Interviewer: A tryptophan sits on one of the target's helices, presenting its broad ring to a 63-residue minibinder. The target is a reverse transcriptase zinc-binding domain-containing protein from Glycine subgenus Soja, or possibly one domain of it.

The target sequence is MEGAAAVTQEDCFAKLWSIKVPSKIAIFAWRLIRDRLPTRHKLQRRQVQVADTSCPLCRVEEENAGHLFFHCSKIQPLWWEAMSWINLKGAAPLTPKMNFNQHMGLQVDGVRSNRWQCWWLALTWSIWKTRNSIVFSNASFDANKVFEDAIFILWTWLRNYEKGFTEHFNYWSSNIRQSFCTTRGLL

The starting binder is NQVLEMMELVGLSQREFQDVLEEIADKNKSEMIEYLEKFFKENGISPSNAKEFRDWLLRIFFG

The predicted pose of the binder on its target:
């Protein structure tokens, strides 16, 4: 993906700490980028007994962070849908860190980059929450719920941290594509 | 963002804070508390600032 200016590897965490989200979310993203989330692959490498290392969502491939958040067949459609909102194309980078850098450095004319950056955090967080509900609470995977929960939590962050954002959820969420573009970007 | 405020509270640069995160990321609760108490003593962090920083991290990782 070619943008105007990409976030450098050295600036990755400075960028992360600048995004206006709750600290729990920022530190979750740090753990994702640093490969410090307790996925089944990660637990196996730490020599914790893990009976099944497959992804709890697709149950086909090994659960590591790159797979769970970006490459899993249950998850990829969510990213393609969201990327269509801003006319973004391209294959997902191999690692979560590369994916973060690509999306945080995105400089596309007509895109509200601050909201897109928060969206990346909202969707990855929602994926982690649903993965945990499946593993620990016997929930079933529900792609619509993952997406709707991410949309809702993004709305809460915009209400709390973005100056001048006063939209009511139902109206705003019915026009979600328009939230990520300036007027010029809607052409 | 509260992360930057907490770094300032205990006088850590971003690099130093990331080093703390690297040390605690895989620890259980008791191991994290033990590490942080040693860290606070070695770095001369006031008891009130230390408590606030520790409680914040515990909420994030275990709360």
């Amino acid at each position: 993906m070619e943008g105007a200016a990409a976030v450098t590897q050295e600036d990755c965490f400075a960028k992360l700490w600048s995004i206006k989200v709750p600290s729990k979310i920022a530190i979750f993203a740090w753990r994702l980028i640093r490969d410090r989330l307790p996925t089944r692959h990660k637990l196996q490498r730490r020599q914790v007994q893990v009976a099944d290392t497959s992804c709890p969502l697709c149950r086909v491939e090994e659960e590591n962070a790159g797979h769970l958040f970006f490459h899993c067949s249950k998850i990829q459609p969510l990213w393609w849908e969201a990327m269509s909102w801003i006319n973004l194309k391209g294959a997902a980078p191999l690692t979560p860190k590369m994916n973060f850098n690509q999306h945080m450095g995105l400089q596309v004319d007509g895109v509200r980059s601050n909201r897109w950056q928060c969206w990346w955090l909202a969707l990855t967080w929602s994926i982690w929450k649903t993965r945990n509900s499946i593993v620990f609470s016997n929930a079933s995977f529900d792609a619509n719920k993952v997406f709707e929960d991410a949309i809702f939590i993004l709305w809460t962050w915009l209400r709390n941290y973005e100056k001048g954002f006063t939209e009511h959820f139902n109206y705003w969420s019915s026009n979600i594509r328009q939230s990520f573009c300036t007027t010029r970007g809607l052409l | 963002n509260q992360v930057l405020e907490m770094m300032e509270l205990v006088g850590l640069s971003q690099r130093e804070f990331q080093d703390v995160l690297e040390e605690i990321a895989d620890k259980n609760k008791s191991e994290m508390i033990e590490y942080l108490e040693k860290f606070f003593k070695e770095n001369g962090i006031s008891p009130s600032n230390a408590k606030e920083f520790r409680d914040w991290l515990l909420r994030i990782f275990f709360g």

How do they meet?

Designer: All structures and outcomes here are model predictions, and experiments might disagree. That tryptophan is the target's Trp17, and the binder's Val3, Leu4, Met7, Gln14, Phe17 and Leu21 gather around it. The binder's second helix continues past the target's Trp30 toward Arg34 and Arg36, while its fourth helix lies against the target's Ser23, Lys24 and Ile27.

Interviewer: The first round changes the binder's Phe17 to Tyr and Gln18 to Lys. Weaker or stronger?

Designer: Far weaker, by prediction. Originally Phe17 rests on the target's Trp17 and Gln18 on its Phe13, but the variant finds no reliable binding position. An added hydroxyl or charge may be unwelcome among these rings, though I can't separate the two.

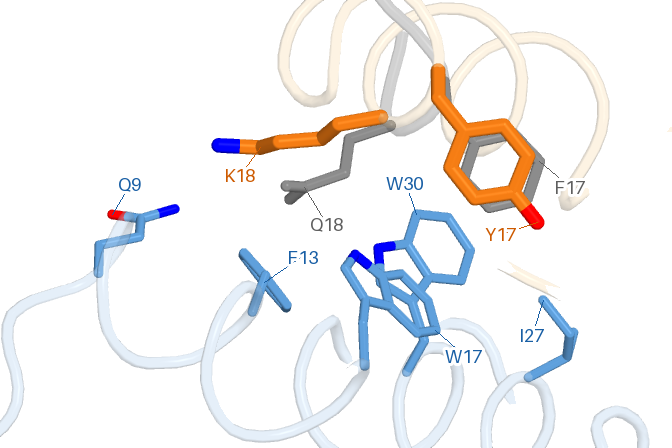
Phe17 to Tyr and Gln18 to Lys near the target's Phe13, Trp17 and Trp30, with old side chains gray, new ones orange and target residues blue. The close-ups each come from a single predicted structure, whose polar contacts are dashed; the text follows the consensus of the predictions, so the two can differ.

Interviewer: Where does Trp56 to Tyr with Ile60 to Gly land relative to the starting design?

Designer: Far below it in the predictions. Tyr56 still touches the target's Ser23, but lacks the tryptophan's hydrogen bond to it and its contact with Ile27. Ile60 covers the target's Ser23, Lys24 and Ile27, whereas glycine, with no side chain, only grazes the patch. Glycine also tends to loosen helices.

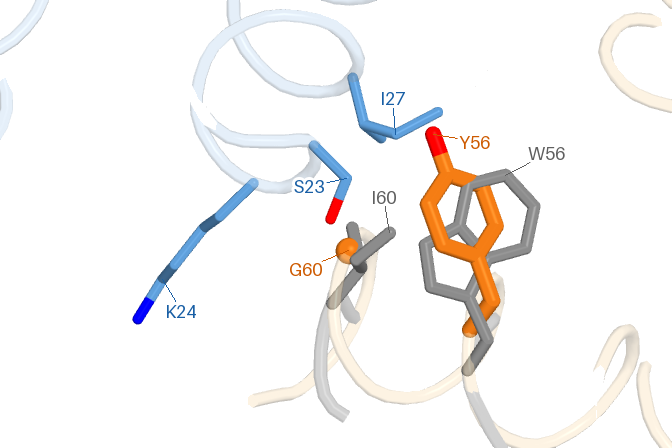
Trp56 to Tyr and Ile60 to Gly beside the target's Ser23, Lys24 and Ile27.

Interviewer: With Gln18 to Lys and Ala25 to Val, does the binder hold on as well as before?

Designer: No, it's predicted to hold less well. Lys18 keeps the contact with the target's Phe13, and Val25 adds the target's Arg31 to alanine's contacts with Trp30 and Arg36. That doesn't explain a loss. Perhaps lysine's charge suits this arginine-rich face poorly, or branched valine strains the helix.

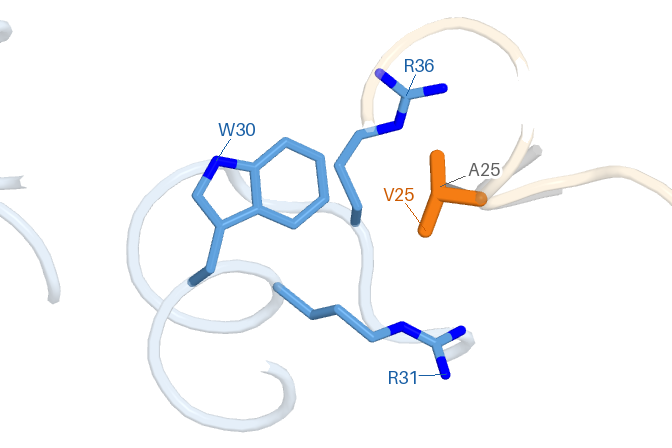
Ala25 to Val beside the target's Trp30, Arg31 and Arg36.

Interviewer: Does Glu22 to Ser with Ala25 to Tyr weaken binding?

Designer: No, it strengthens predicted binding, and this becomes the best design so far. Ser22 gives up glutamate's salt bridges to the target's Arg34 and Arg36. Tyr25 meets the target's Trp30 and Arg36 as alanine does, but offers a broad ring, which may compensate.

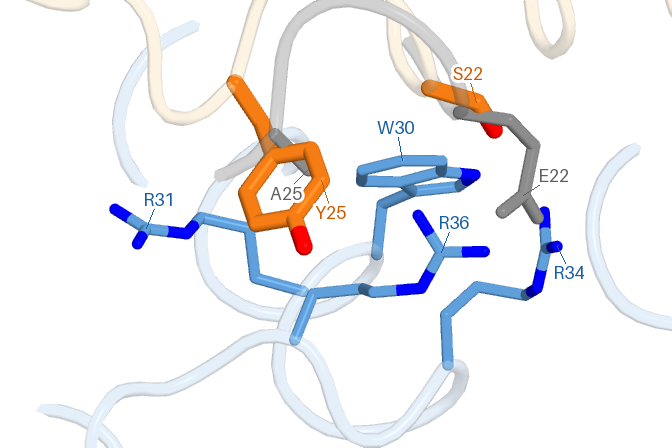
Glu22 to Ser and Ala25 to Tyr among the target's Trp30, Arg31, Arg34 and Arg36.

Interviewer: Should we consider Phe17 to Leu with Tyr25 to Trp a downgrade from that design?

Designer: Yes, a large predicted downgrade. Leu17 stays on the target's Trp17 but loses the contact Phe17 makes with Ile27 in that design. Trp25 leaves the target's Trp30, keeps Arg36 and reaches Lys42 and Arg46. Either loss of hydrophobic contact could be responsible.

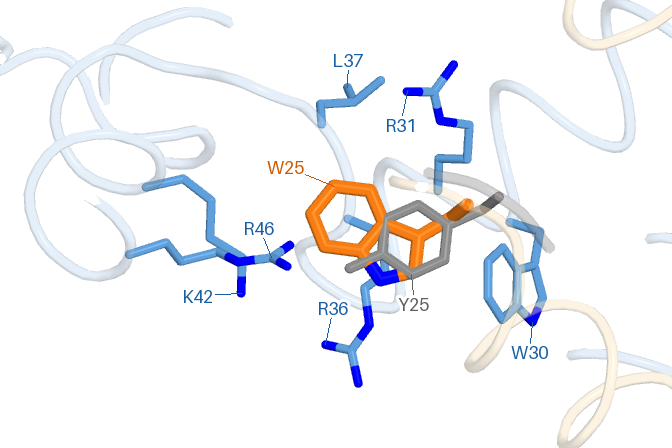
Tyr25 to Trp with the target's Trp30, Arg36, Lys42 and Arg46.

Interviewer: Does Trp56 to Tyr, on its own, strengthen or weaken the complex?

Designer: It weakens the modelled complex. Both residues lie against the target's Ser23 and hydrogen-bond to it, although the binder's Ile60 now loses touch with the target's Lys24. I infer that the larger ring supports this corner better.

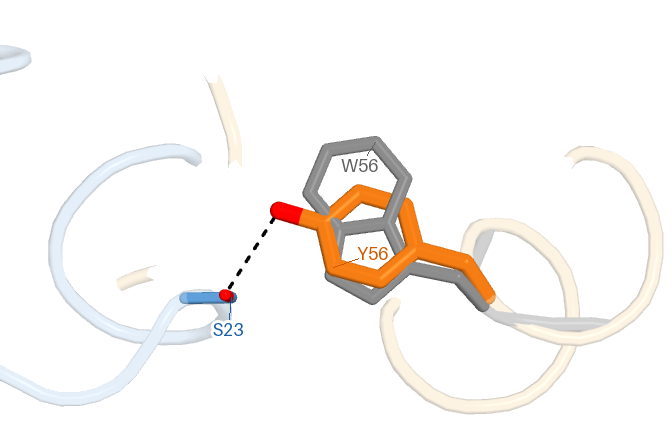
Trp56 to Tyr next to the target's Ser23.

Interviewer: Ser22 to Glu restores the original residue. Weaker or stronger?

Designer: Stronger in the prediction, so it carries forward. Serine hardly reaches the target, while glutamate lies along its Trp30 and forms salt bridges with its Arg34 and Arg36. The binder's Tyr25 slips off that tryptophan but stays on the target's Arg36. Since only Tyr25 now differs from the start, the net gain belongs to it.

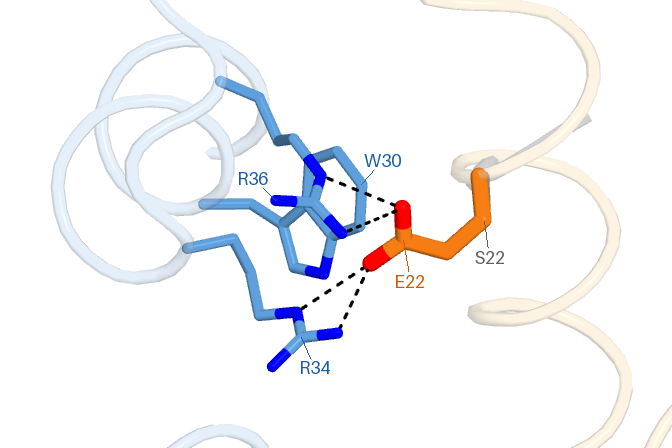
Ser22 to Glu facing the target's Trp30, Arg34 and Arg36.

Interviewer: Where does Asn1 to Met with Arg59 to Glu land against the best design so far?

Designer: Above it, as computed, and both changes stay. Asn1 hydrogen-bonds to the target's backbone at Trp17, Ile19 and Val21. Met1 merely brushes the target's Ser23, and the binder's Gln2 takes over bonding to Val21. Arg59 has no lasting contact, and Glu59 just skims the target's Lys24. Swapping positive for negative near a lysine may help, but the contacts don't settle which change matters.

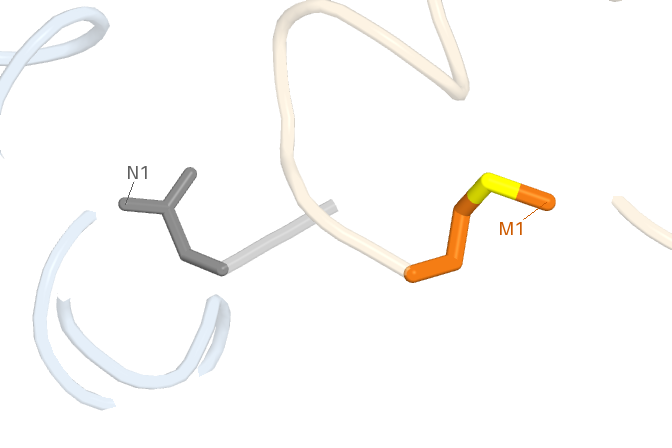
Asn1 to Met, with the old binder laid onto the new pose and no target residue close enough to draw.

Interviewer: With Ile60 to Tyr, does the binder hold on as well?

Designer: No, its predicted hold is much poorer. Tyrosine keeps the target's Lys24 and Ile27 but trades Ser23 for Arg31. Elsewhere, the binder's Gln18 comes off the target's Trp30, and its Leu21 off the target's Ile27. The bulky ring seems to disturb how the neighbouring helix sits.

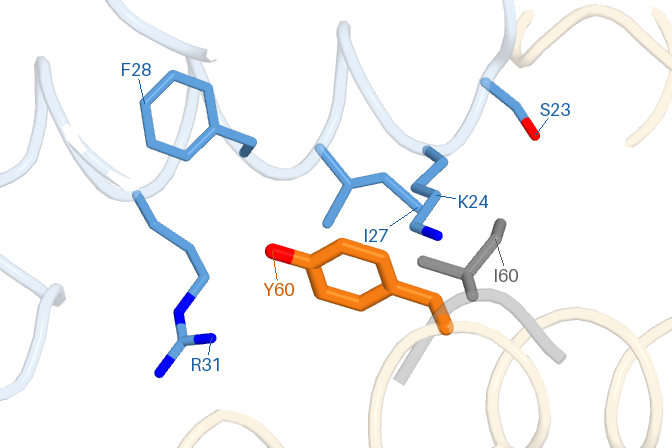
Ile60 to Tyr beside the target's Ser23, Lys24, Ile27 and Arg31.

Interviewer: Does Arg15 to Glu with Tyr25 to Gln weaken binding?

Designer: Yes, the model says it does. Neither residue at 15 keeps contact with the target. Gln25 retains the target's Arg36, adds Trp30 and hydrogen-bonds to Arg31, but the binder's Gln18 and Trp56 lose their hydrogen bonds to the target. Those losses may outweigh the gains, and either change could cause them.

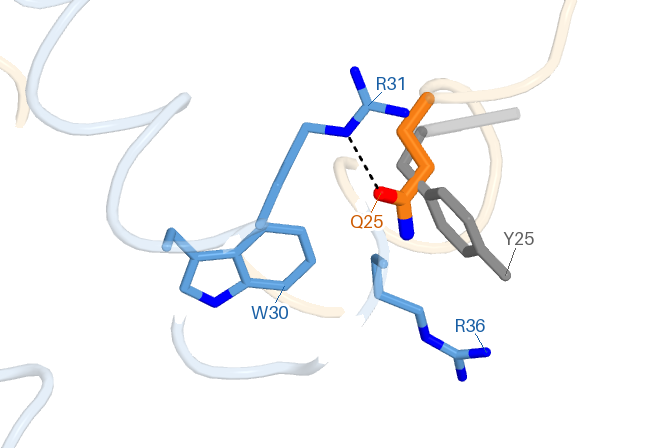
Tyr25 to Gln beside the target's Trp30, Arg31 and Arg36.

Interviewer: Is Glu22 to Asp with Ile60 to Leu a downgrade?

Designer: Yes, a predicted downgrade. The shorter Asp22 preserves the salt bridges to the target's Arg34 and Arg36, while Leu60 misses the target's Ile27, which isoleucine reaches. The binder's Gln18 and Trp56 again lose hydrogen bonds. Shape at 60 is a plausible cause, but it isn't isolated.

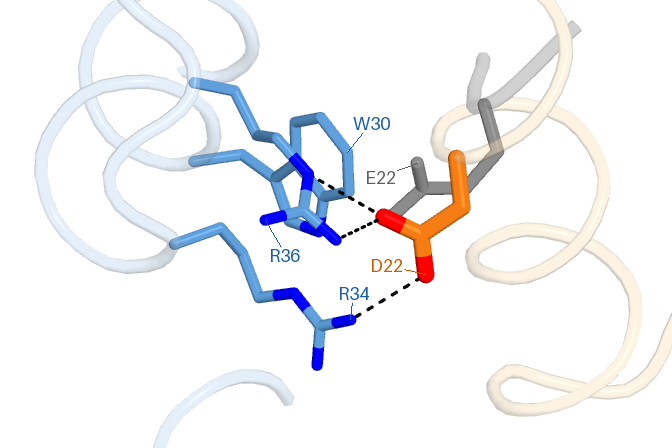
Glu22 to Asp facing the target's Trp30, Arg34 and Arg36.

Interviewer: Does Gln14 to Asn strengthen or weaken the complex?

Designer: Neither, as modelled, so Gln14 stays. Glutamine lies against the target's Ala14 and Trp17, while the shorter asparagine hydrogen-bonds to that tryptophan. It looks like an even trade.

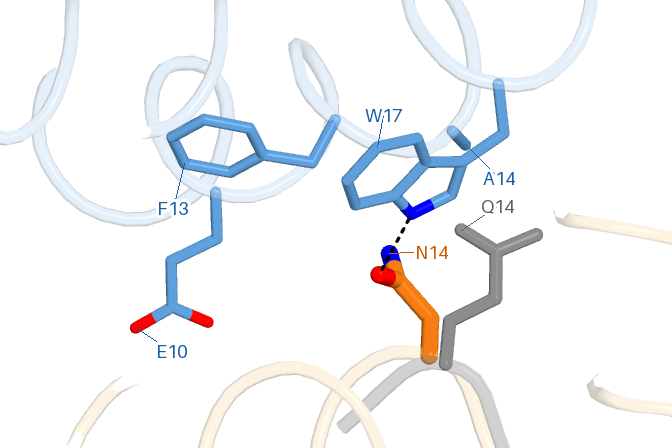
Gln14 to Asn near the target's Phe13, Ala14 and Trp17.

Interviewer: Weaker or stronger with Gln2 to Leu?

Designer: Neither, the prediction is about the same, and Gln2 remains. Leucine can't make glutamine's hydrogen bond to the backbone of the target's Val21, but it nestles against the target's Lys20 and Tyr161. Nonpolar contact apparently replaces the polar one.

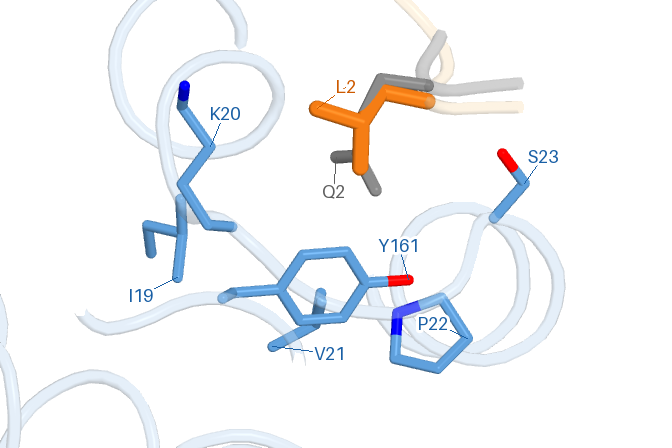
Gln2 to Leu near the target's Lys20, Val21 and Tyr161.

Interviewer: Where does Asp26 to Ser land?

Designer: On par in the model, and it isn't adopted. Aspartate forms a salt bridge with the target's Arg46, which serine scarcely touches. That bridge comes from a binder loop and may be too exposed to water to contribute much.

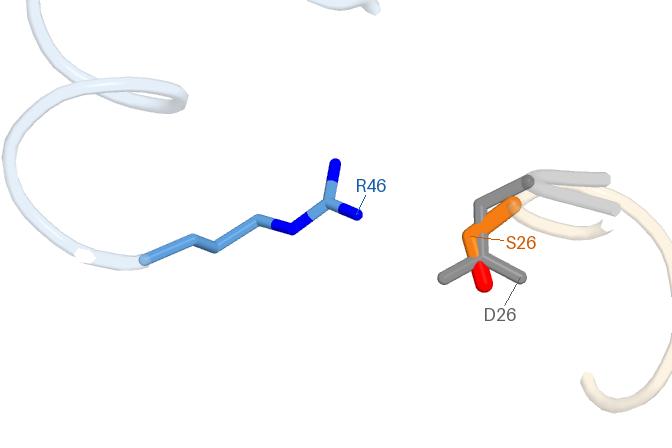
Asp26 to Ser beside the target's Arg46.

Interviewer: With Phe17 to Tyr and Glu22 to Ser, does the binder hold on as before?

Designer: No, it's expected to hold far less well. Tyr17 still meets the target's Trp17, but Ser22 replaces the salt bridges with a hydrogen bond to the target's Arg36. Serine already trails glutamate in the earlier comparison. Both rounds containing Tyr17 fare very badly, so I suspect its hydroxyl too, without an isolated test.

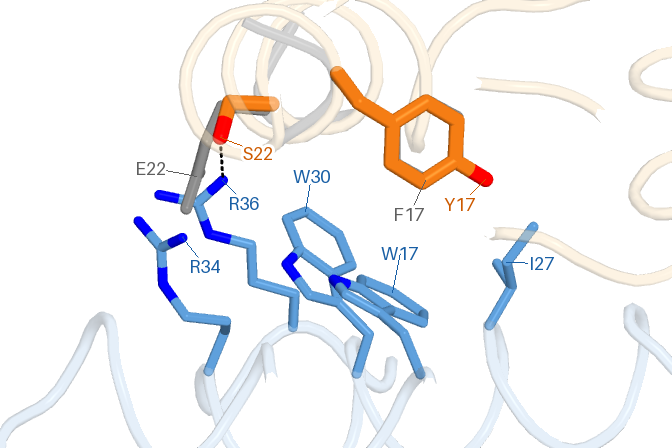
Phe17 to Tyr and Glu22 to Ser with the target's Trp17, Trp30, Arg34 and Arg36.

Interviewer: Does Gln14 to Val with Leu21 to Arg weaken binding?

Designer: Yes, severely, by prediction. The model can't place this binder with any confidence. In the best design so far, Gln14 touches the target's Ala14 and Trp17, and Leu21 spans its Trp17, Ile27 and Trp30. Forcing a charge into that hydrophobic centre is the likelier problem, though valine may contribute.

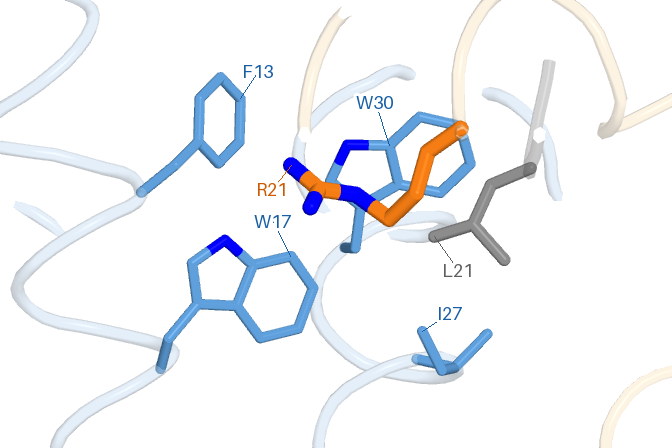
Leu21 to Arg among the target's Trp17, Ile27 and Trp30.

Interviewer: Is Gln2 to Phe with Tyr25 to Glu a downgrade?

Designer: No, it's essentially a sideways move in the predictions, and neither change is kept. Phe2 exchanges the backbone hydrogen bond for contact with the target's Lys20, Val21 and Tyr161. Where tyrosine leans on the target's Arg36, Glu25 touches Trp30 and forms salt bridges with Arg31, Arg34 and Arg36. The binder's Glu22 loses its bridge to the target's Arg34, so the acids may compete.

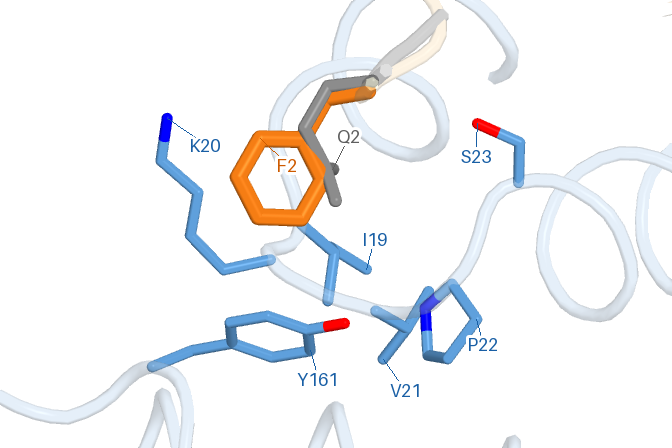
Gln2 to Phe near the target's Lys20, Val21 and Tyr161.

Interviewer: Which design is best overall?

Designer: The one carrying Asn1 to Met, Ala25 to Tyr and Arg59 to Glu. It's predicted to be far better than the start, with a confidently modelled interface.

Its sequence is MQVLEMMELVGLSQREFQDVLEEIYDKNKSEMIEYLEKFFKENGISPSNAKEFRDWLLEIFFG

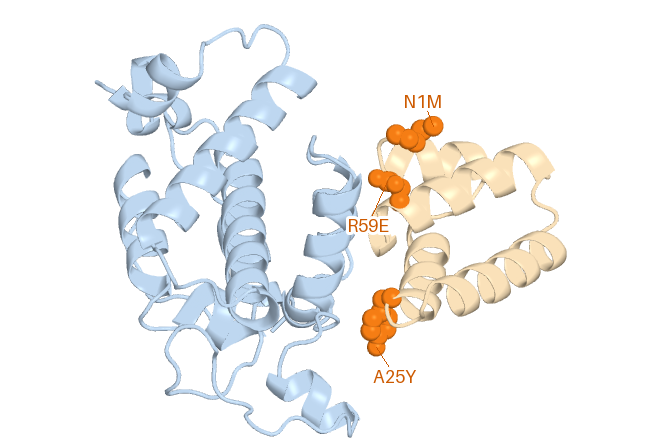
The final complex, with the target pale blue, the binder pale orange and side chains that differ from the start as orange spheres.

Interviewer: What does this target want from a binder?

Designer: The predictions favor a hydrophobic cover over the target's Trp17, Ile27 and Trp30, built from the binder's Phe17 and Leu21, with Val3, Leu4 and Met7 alongside. Around the target's Ser23 and Lys24, they favor the binder's large Trp56 and branched Ile60. Facing the target's arginines, they favor glutamate at binder position 22 and tyrosine at 25, where glutamate may also serve. Binder positions 2, 14 and 26 tolerate some substitution.

They disfavor tyrosine at 56 or 60 and serine at 22. On the less certain evidence of paired changes, they also discourage a hydroxyl at 17, positive charge at 18 or 21, and glycine at 60.